A tyrosine sits beside a methionine on a loop of the target, the SecDF P1 head subdomain domain-containing protein from Rhodothermales, and the binding site stretches from there across strands rich in valine and leucine. All structures and outcomes here are computed, with each model judged at its binding interface, and none is measured.

Target sequence: MPDPAPPPSPDVAPPTDVVLAGEGLVVTVGTESLRLGADAVRAVERIEDAYMGPTLAVVLTDAAAERFAEMTGANVGKQVVVTLDGGVLIALTVQGRITDGQLPVPVGPGGPEDLERRVREAVVAR

Starting minibinder, 78 residues: EIEAKILDGGKKFYLRFQGKEYYEPMKFSPRFNNISSKNFYADDYEFAIFYELKSDYIDIFYRELDKKKWKYIQIPAQ

Backbone model:
């Protein structure tokens, strides 16, 4: 039986396996995921973030925005992880329910332009 | 087996992995309240590092090249 004395401060937890969705552009929050394809994305808008560089603001359909708001509202304190074909693009801590129907997807800095093209192709895929 | 630190007020990331040391620039985005590096490679691994400014932890995703499964760990930012 462990001694009931005060526990030591938590150390670094061991790494965990994370299964991030494979094909396409996907947002994962906790154990829930949403593919950001043609049925979920109404528009993209390219912005130049002073610190992150080129970024696509992915504007969700009303249905996808509602689903994303539910996913984030249920998972405050966990990570919003955006992947493209299983590769992590951005991870953000959920601060609260996200209701504005938009997701930032960094597509730079200035490596091969194929990242932005790949993201744009993914958001129109069925 | 992973030692990591945020240096230079959030502008640089230190990693010790498998006995080797790496230093990588980090960029802060006030729109996302996040500091991240470009994905980088350390030996046969791909790393994606994210740090929310002033948070207690660094979020580290890493995987072997050509593998689909990621590992995730939080390291105290100190």
């Amino acid at each position: 039986m462990p001694d009931p004395a005060p526990p030591p401060s938590p150390d670094v937890a061991p790494p965990t396996d994370v299964v991030l969705a494979g094909e396409g552009l996907v947002v994962t929050v906790g154990t829930e995921s949403l593919r950001l394809g043609a049925d979920a994305v109404r528009a993209v808008e390219r912005i130049e973030d002073a610190y992150m560089g080129p970024t696509l603001a992915v504007v969700l359909t009303d249905a996808a925005a509602e689903r994303f708001a539910e996913m984030t509202g249920a998972n405050v304190g966990k990570q919003v992880v955006v992947t493209l074909d299983g590769g992590v693009l951005i991870a953000l801590t959920v601060q609260g329910r996200i209701t504005d129907g938009q997701l930032p997807v960094p597509v730079g800095p200035g490596g091969p332009e194929d990242l932005e093209r790949r993201v744009r192709e993914a958001v129109v895929a069925r | 087996e992973i030692e990591a630190k945020i240096l230079d007020g959030g502008k640089k990331f230190y990693l010790r992995f498998q006995g080797k040391e790496y230093y990588e620039p980090m960029k802060f985005s006030p729109r996302f309240n996040n500091i991240s590096s470009k994905n980088f490679y350390a030996d046969d691994y791909e790393f994606a590092i994210f740090y929310e400014l002033k948070s207690d932890y660094i979020d580290i995703f890493y995987r072997e090249l050509d593998k689909k499964k990621w590992k995730y760990i939080q390291i105290p930012a100190q």

At the start, the binder's last strand pairs with the target's backbone at Thr16 and Val18, while binder Phe50 and Phe61 cover target Val88 and Ala91. Each mutant is made from the current lead, the best design so far, and compared with it. All replacements are in the binder.

What happens on changing proline 30 to glutamine and arginine 63 to leucine? The calculation disfavors the pair. Loop residue Pro30 rests against target Tyr51, and strand residue Arg63 grazes target Gly86 and Gly87. The mutant cannot be placed reliably, so its contacts are unknown, and the starting design stays.

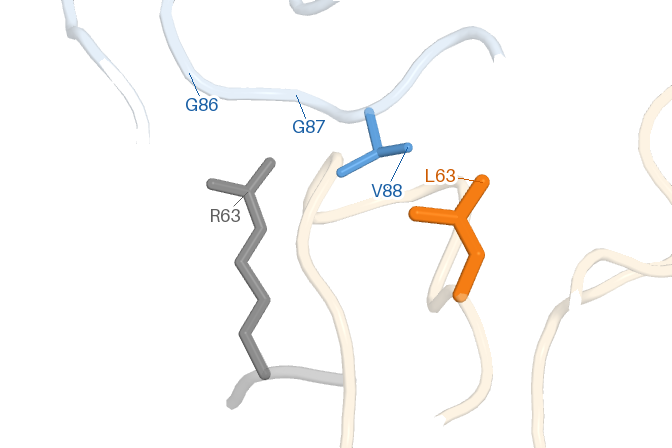
Arginine 63 to leucine, overlaid on the earlier pose near target Gly86, Gly87 and Val88, with the old side chain gray, the new one orange and target residues blue. Dashes in these pictures mark polar contacts in a single prediction; some don't hold up in repeat predictions, and the text doesn't count them.

What does serine 36 to phenylalanine do? Predicted affinity increases greatly, and this becomes the current lead. The serine, on a strand, only brushes target Met52, and the phenylalanine makes no lasting contact. Elsewhere, binder Phe32 meets target Asp49, and binder Glu52 hydrogen-bonds to the target's Thr93 backbone, so the benefit may be indirect.

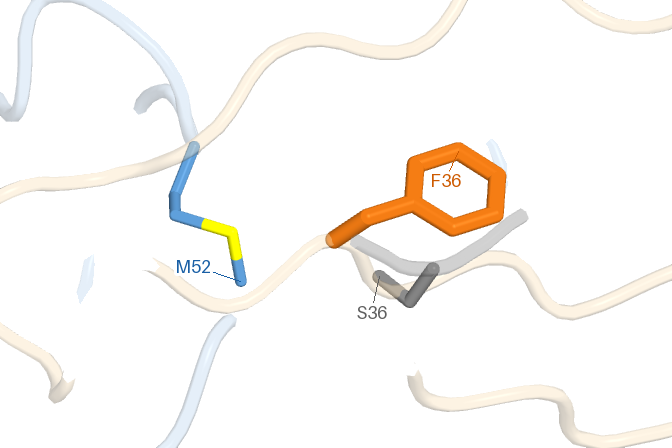
Serine 36 to phenylalanine, with target Met52.

How do phenylalanine 28 to tyrosine and asparagine 39 to isoleucine fare together? These strand replacements are predicted to stabilize the complex, and both are kept. Either ring at 28 just skims target Tyr51. Position 39 trades a hydrogen bond to the target's Val88 backbone for contact with Leu89. Isoleucine plausibly suits that greasy neighbor, though neither replacement is tested alone.

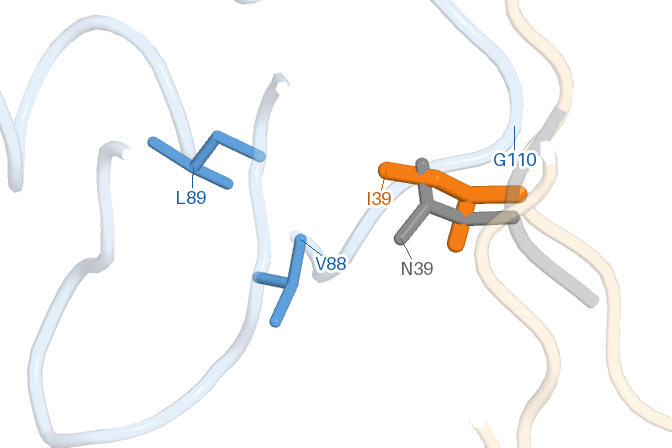
Asparagine 39 to isoleucine, with target Val88, Leu89 and Gly110.

What about lysine 27 to arginine with aspartate 59 to asparagine? The calculation favors this mutant, which takes over as the current lead. Both positions are on strands. Lys27 lies against target Tyr51, whereas arginine, with its broad hydrogen-donating tip, bonds to the target's Pro109 backbone. The uncharged Asn59 settles against target Gln79, which the aspartate hardly reaches, and binder Tyr72 joins it. Either replacement could be responsible.

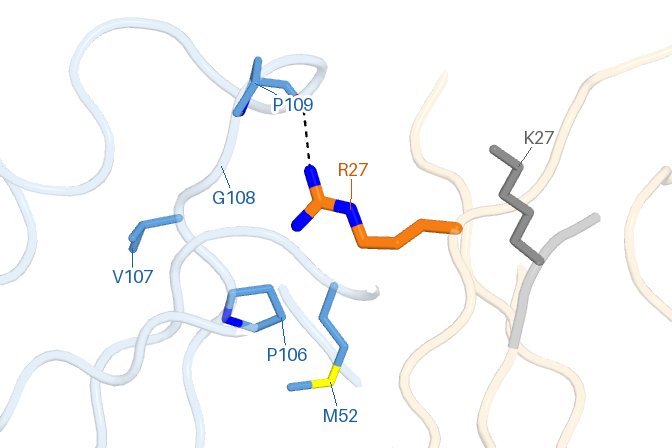
Lysine 27 to arginine, with the old binder overlaid on the new pose near target Met52, Pro106 and Pro109.

What follows from asparagine 33 to leucine plus isoleucine 75 to aspartate? They are predicted to destabilize the complex severely. At loop position 33, leucine keeps contact with target Leu92 and adds Gln95, but its side chain cannot make asparagine's hydrogen bond to the Thr93 backbone. Strand position 75 stays at the fringe of target Val12, now carrying a charge. Either the lost bond or the new charge could be costly.

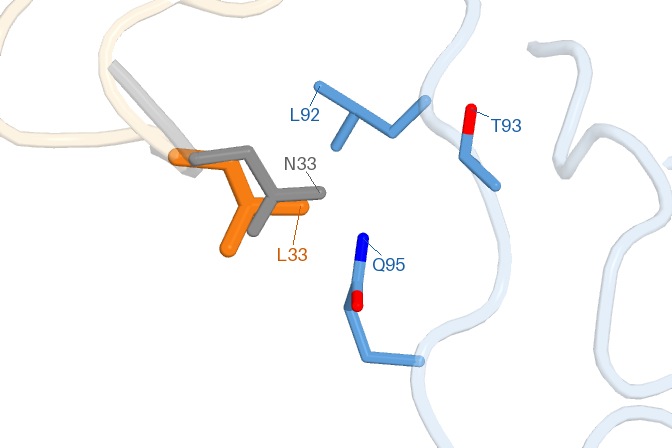
Asparagine 33 to leucine, with target Leu92, Thr93 and Gln95.

How does lysine 71 to glutamate turn out? Predicted affinity decreases. On the binder's last strand, the lysine leans on target Pro15 and forms a salt bridge with Asp17. Glutamate puts a negative charge beside that aspartate, probably turning attraction into repulsion.

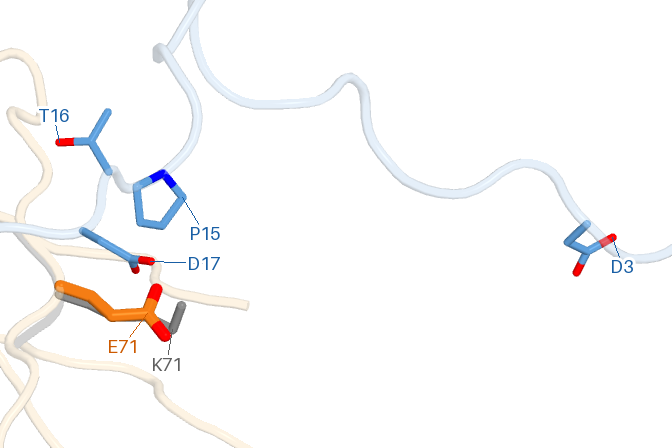
Lysine 71 to glutamate, with target Pro15, Thr16 and Asp17.

What comes of glutamine 18 to asparagine and phenylalanine 32 to tyrosine? These loop replacements are predicted to be harmless but bring no clear gain, so neither is kept. Position 18 has no persistent target contact in either form. Tyrosine at 32 meets target Thr55 and Pro104 just as phenylalanine does, suggesting room for a hydroxyl.

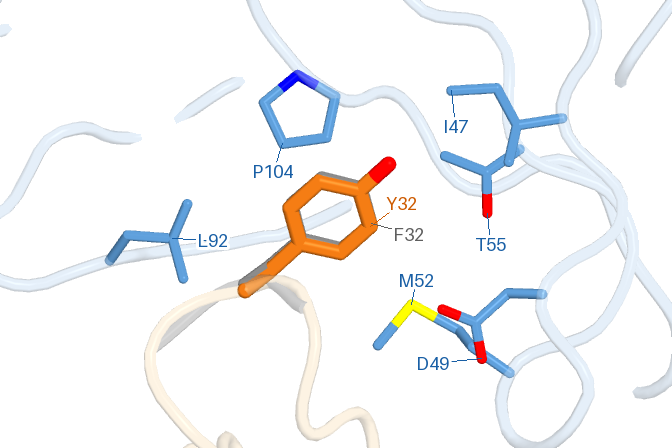
Phenylalanine 32 to tyrosine, with target Met52, Thr55 and Pro104.

And isoleucine 35 to methionine with asparagine 59 to serine? The calculation strongly disfavors this pair of strand replacements. Methionine adds target Ile90 to the existing Leu92 contact, but the short serine scarcely reaches target Gln79. Binder Tyr72 also leaves Gln79, and binder Ser29 leaves target Met52. These losses may matter, as may giving up a branched, strand-friendly isoleucine.

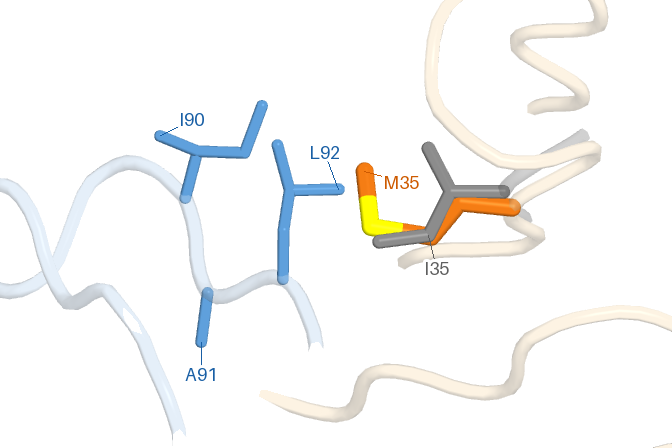
Isoleucine 35 to methionine, with target Ile90, Ala91 and Leu92.

What is the effect of tryptophan 70 to glutamine? It is predicted to be helpful and enters the current lead. On the last strand, glutamine gives up target Gly87 but preserves the backbone pairing with Val18, the contacts with Leu20 and Val88, and the hydrogen bond to the Gly86 backbone. Farther off, binder Arg27 moves from the target's Pro109 backbone to those of Gly53 and Pro54, while binder Asn59 and Tyr72 release target Gln79. The slimmer side chain may let the binder seat differently.

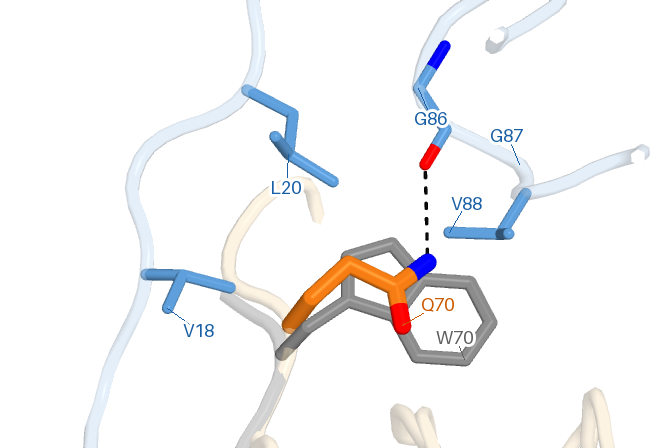
Tryptophan 70 to glutamine, with target Val18, Leu20, Gly86 and Val88.

How does the complex respond to phenylalanine 50 to leucine? Predicted affinity falls steeply. From its strand, the ring spans target Val88, Leu89, Ile90 and Ala91, while leucine reaches only Ile90 and Ala91. Binder Gln70 also loses its bond to target Gly86. This hydrophobic stretch appears to need a broader side chain than leucine.

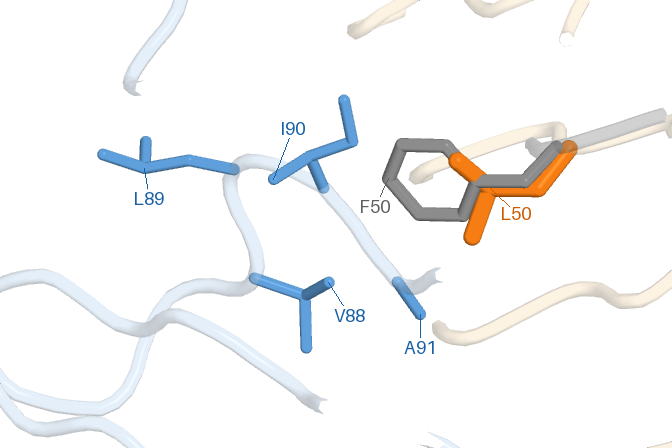
Phenylalanine 50 to leucine, with target Val88, Leu89, Ile90 and Ala91.

What about arginine 27 to glutamate alongside proline 76 to valine? Together they are predicted to be very harmful. Arg27 hydrogen-bonds to target Thr55 and the backbones of Gly53, Pro54 and Val107. Glutamate, unable to donate such bonds, merely grazes Gly110. At the end of the last strand, valine exchanges proline's contact with target Val12 for backbone pairing with Asp11. Losing the arginine's network is a likely cause, though it is not isolated.

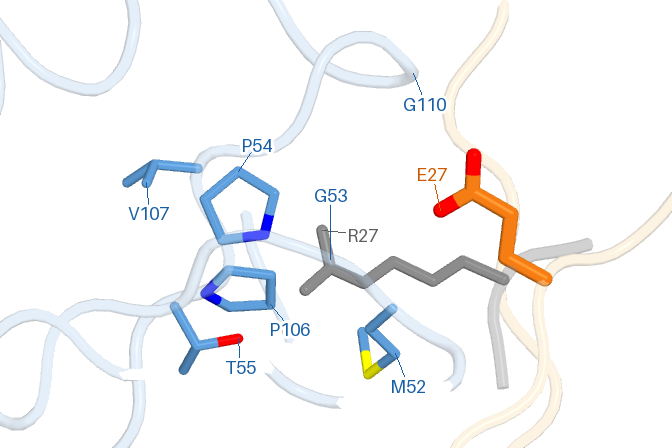
Arginine 27 to glutamate, with target Gly53, Pro54, Thr55, Val107 and Gly110.

Where does glutamine 70 to serine lead? It is predicted to destabilize the complex. Serine keeps the bond to target Gly86, but the pose shifts, backbone pairing moves from target Val18 to Leu20, and the Val88 contact disappears. Binder Arg27 also leaves target Gly53 and Pro54. Serine may be too short to fill a space that both glutamine and tryptophan reach across.

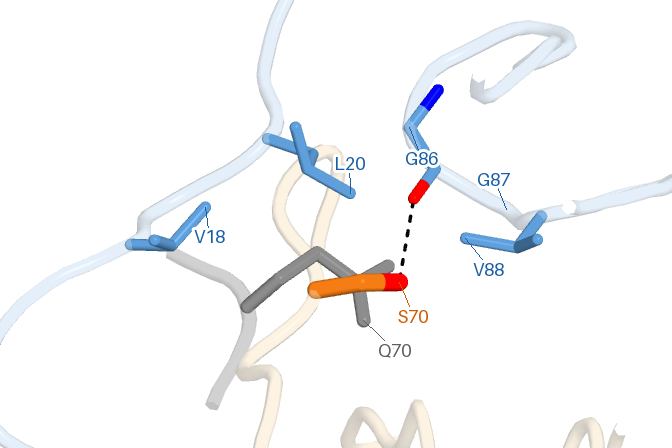
Glutamine 70 to serine, with target Val18, Leu20, Gly86 and Val88.

What happens with tyrosine 72 to tryptophan? The calculation disfavors it by a wide margin. Tryptophan still touches target Val18 and adds Gln79, but tyrosine's backbone pairing with Thr16 is lost. The larger ring may pry the paired strands apart.

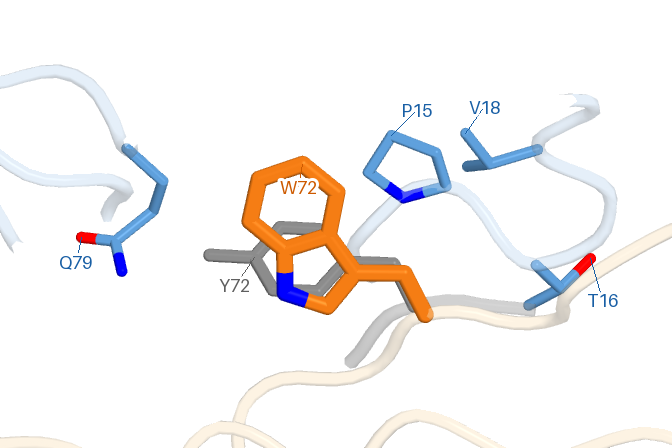
Tyrosine 72 to tryptophan, with target Thr16, Val18 and Gln79.

How does lysine 69 to isoleucine fare? Predicted affinity drops sharply. The loop lysine hardly meets target Val18, whereas isoleucine nestles against Asp17 and Val19, so the local contacts do not explain the result. Binder Arg27 does lose its bonds to target Gly53 and Pro54, which may reflect a wider disturbance.

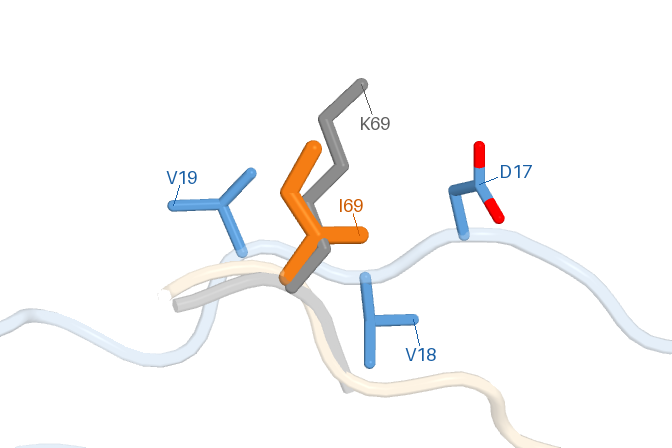
Lysine 69 to isoleucine, with target Asp17, Val18 and Val19.

What do proline 30 to valine and arginine 31 to leucine bring? They are predicted to destabilize the complex greatly. Both original loop residues rest on target Met52. Valine has no stable partner, leucine turns to target Thr55, and binder Arg27 lets go of target Gly53 and Pro54. Proline's rigidity may shape this loop, but it is never replaced alone.

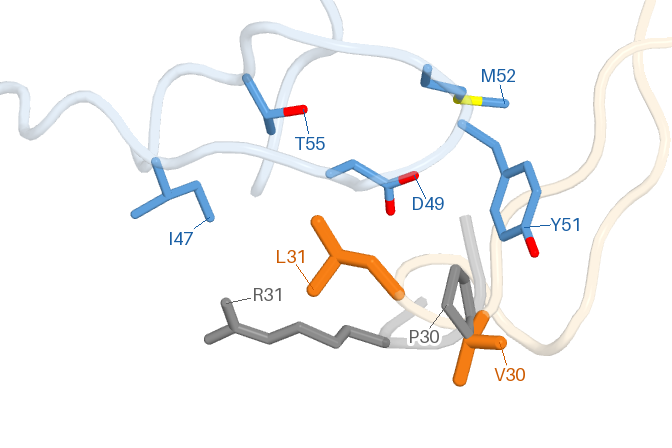
Proline 30 to valine and arginine 31 to leucine, with target Tyr51, Met52 and Thr55.

What does phenylalanine 32 to valine do? Predicted affinity is essentially unchanged, and the current lead stays. The smaller loop residue keeps target Pro104 and trades Met52 and Thr55 for Leu92. Taken with the tyrosine mutant, this suggests a position that tolerates different shapes.

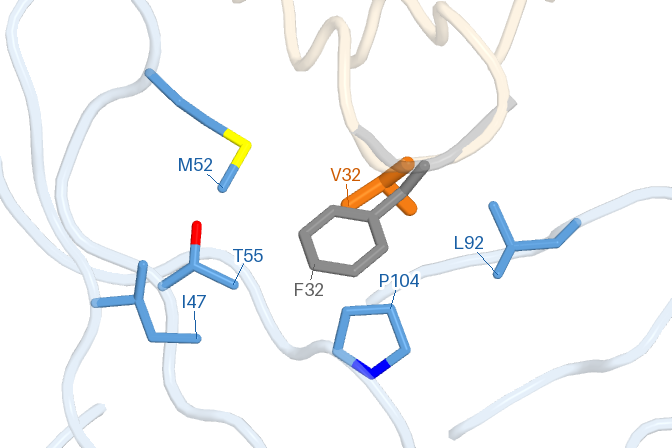
Phenylalanine 32 to valine, with target Met52, Thr55, Leu92 and Pro104.

The best design overall carries Arg27, Tyr28, Phe36, Ile39, Asn59 and Gln70. The calculation strongly favors it over the start and models its interface with confidence.

Final sequence: EIEAKILDGGKKFYLRFQGKEYYEPMRYSPRFNNIFSKIFYADDYEFAIFYELKSDYINIFYRELDKKKQKYIQIPAQ

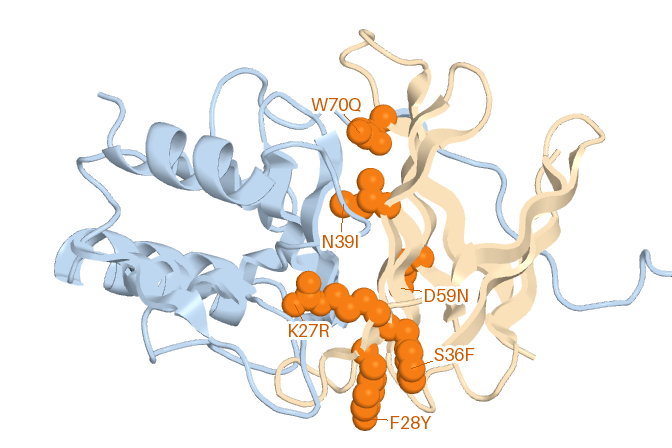
The final complex, with the target pale blue, the binder pale orange and the side chains that differ from the start as orange spheres.

What does this target want from a binder? The predictions favor a strand paired with the target's Thr16 and Val18 backbone, carrying a mid-sized glutamine at 70, a positive lysine at 71 facing target Asp17, and tyrosine at 72. They favor a broad ring at 50 over the hydrophobic run from target Val88 to Ala91, and phenylalanine at 36 despite its lack of direct contact. Evidence from paired replacements also supports isoleucines at 35 and 39 along that same target strand, asparagine at 33 bonding to the Thr93 backbone, arginine at 27 donating to backbone carbonyls, and Pro30 and Arg31 against target Met52. Position 32 is forgiving. The predictions argue against a negative charge near target Asp17, leucine at 50, isoleucine at 69, serine at 70 and tryptophan at 72.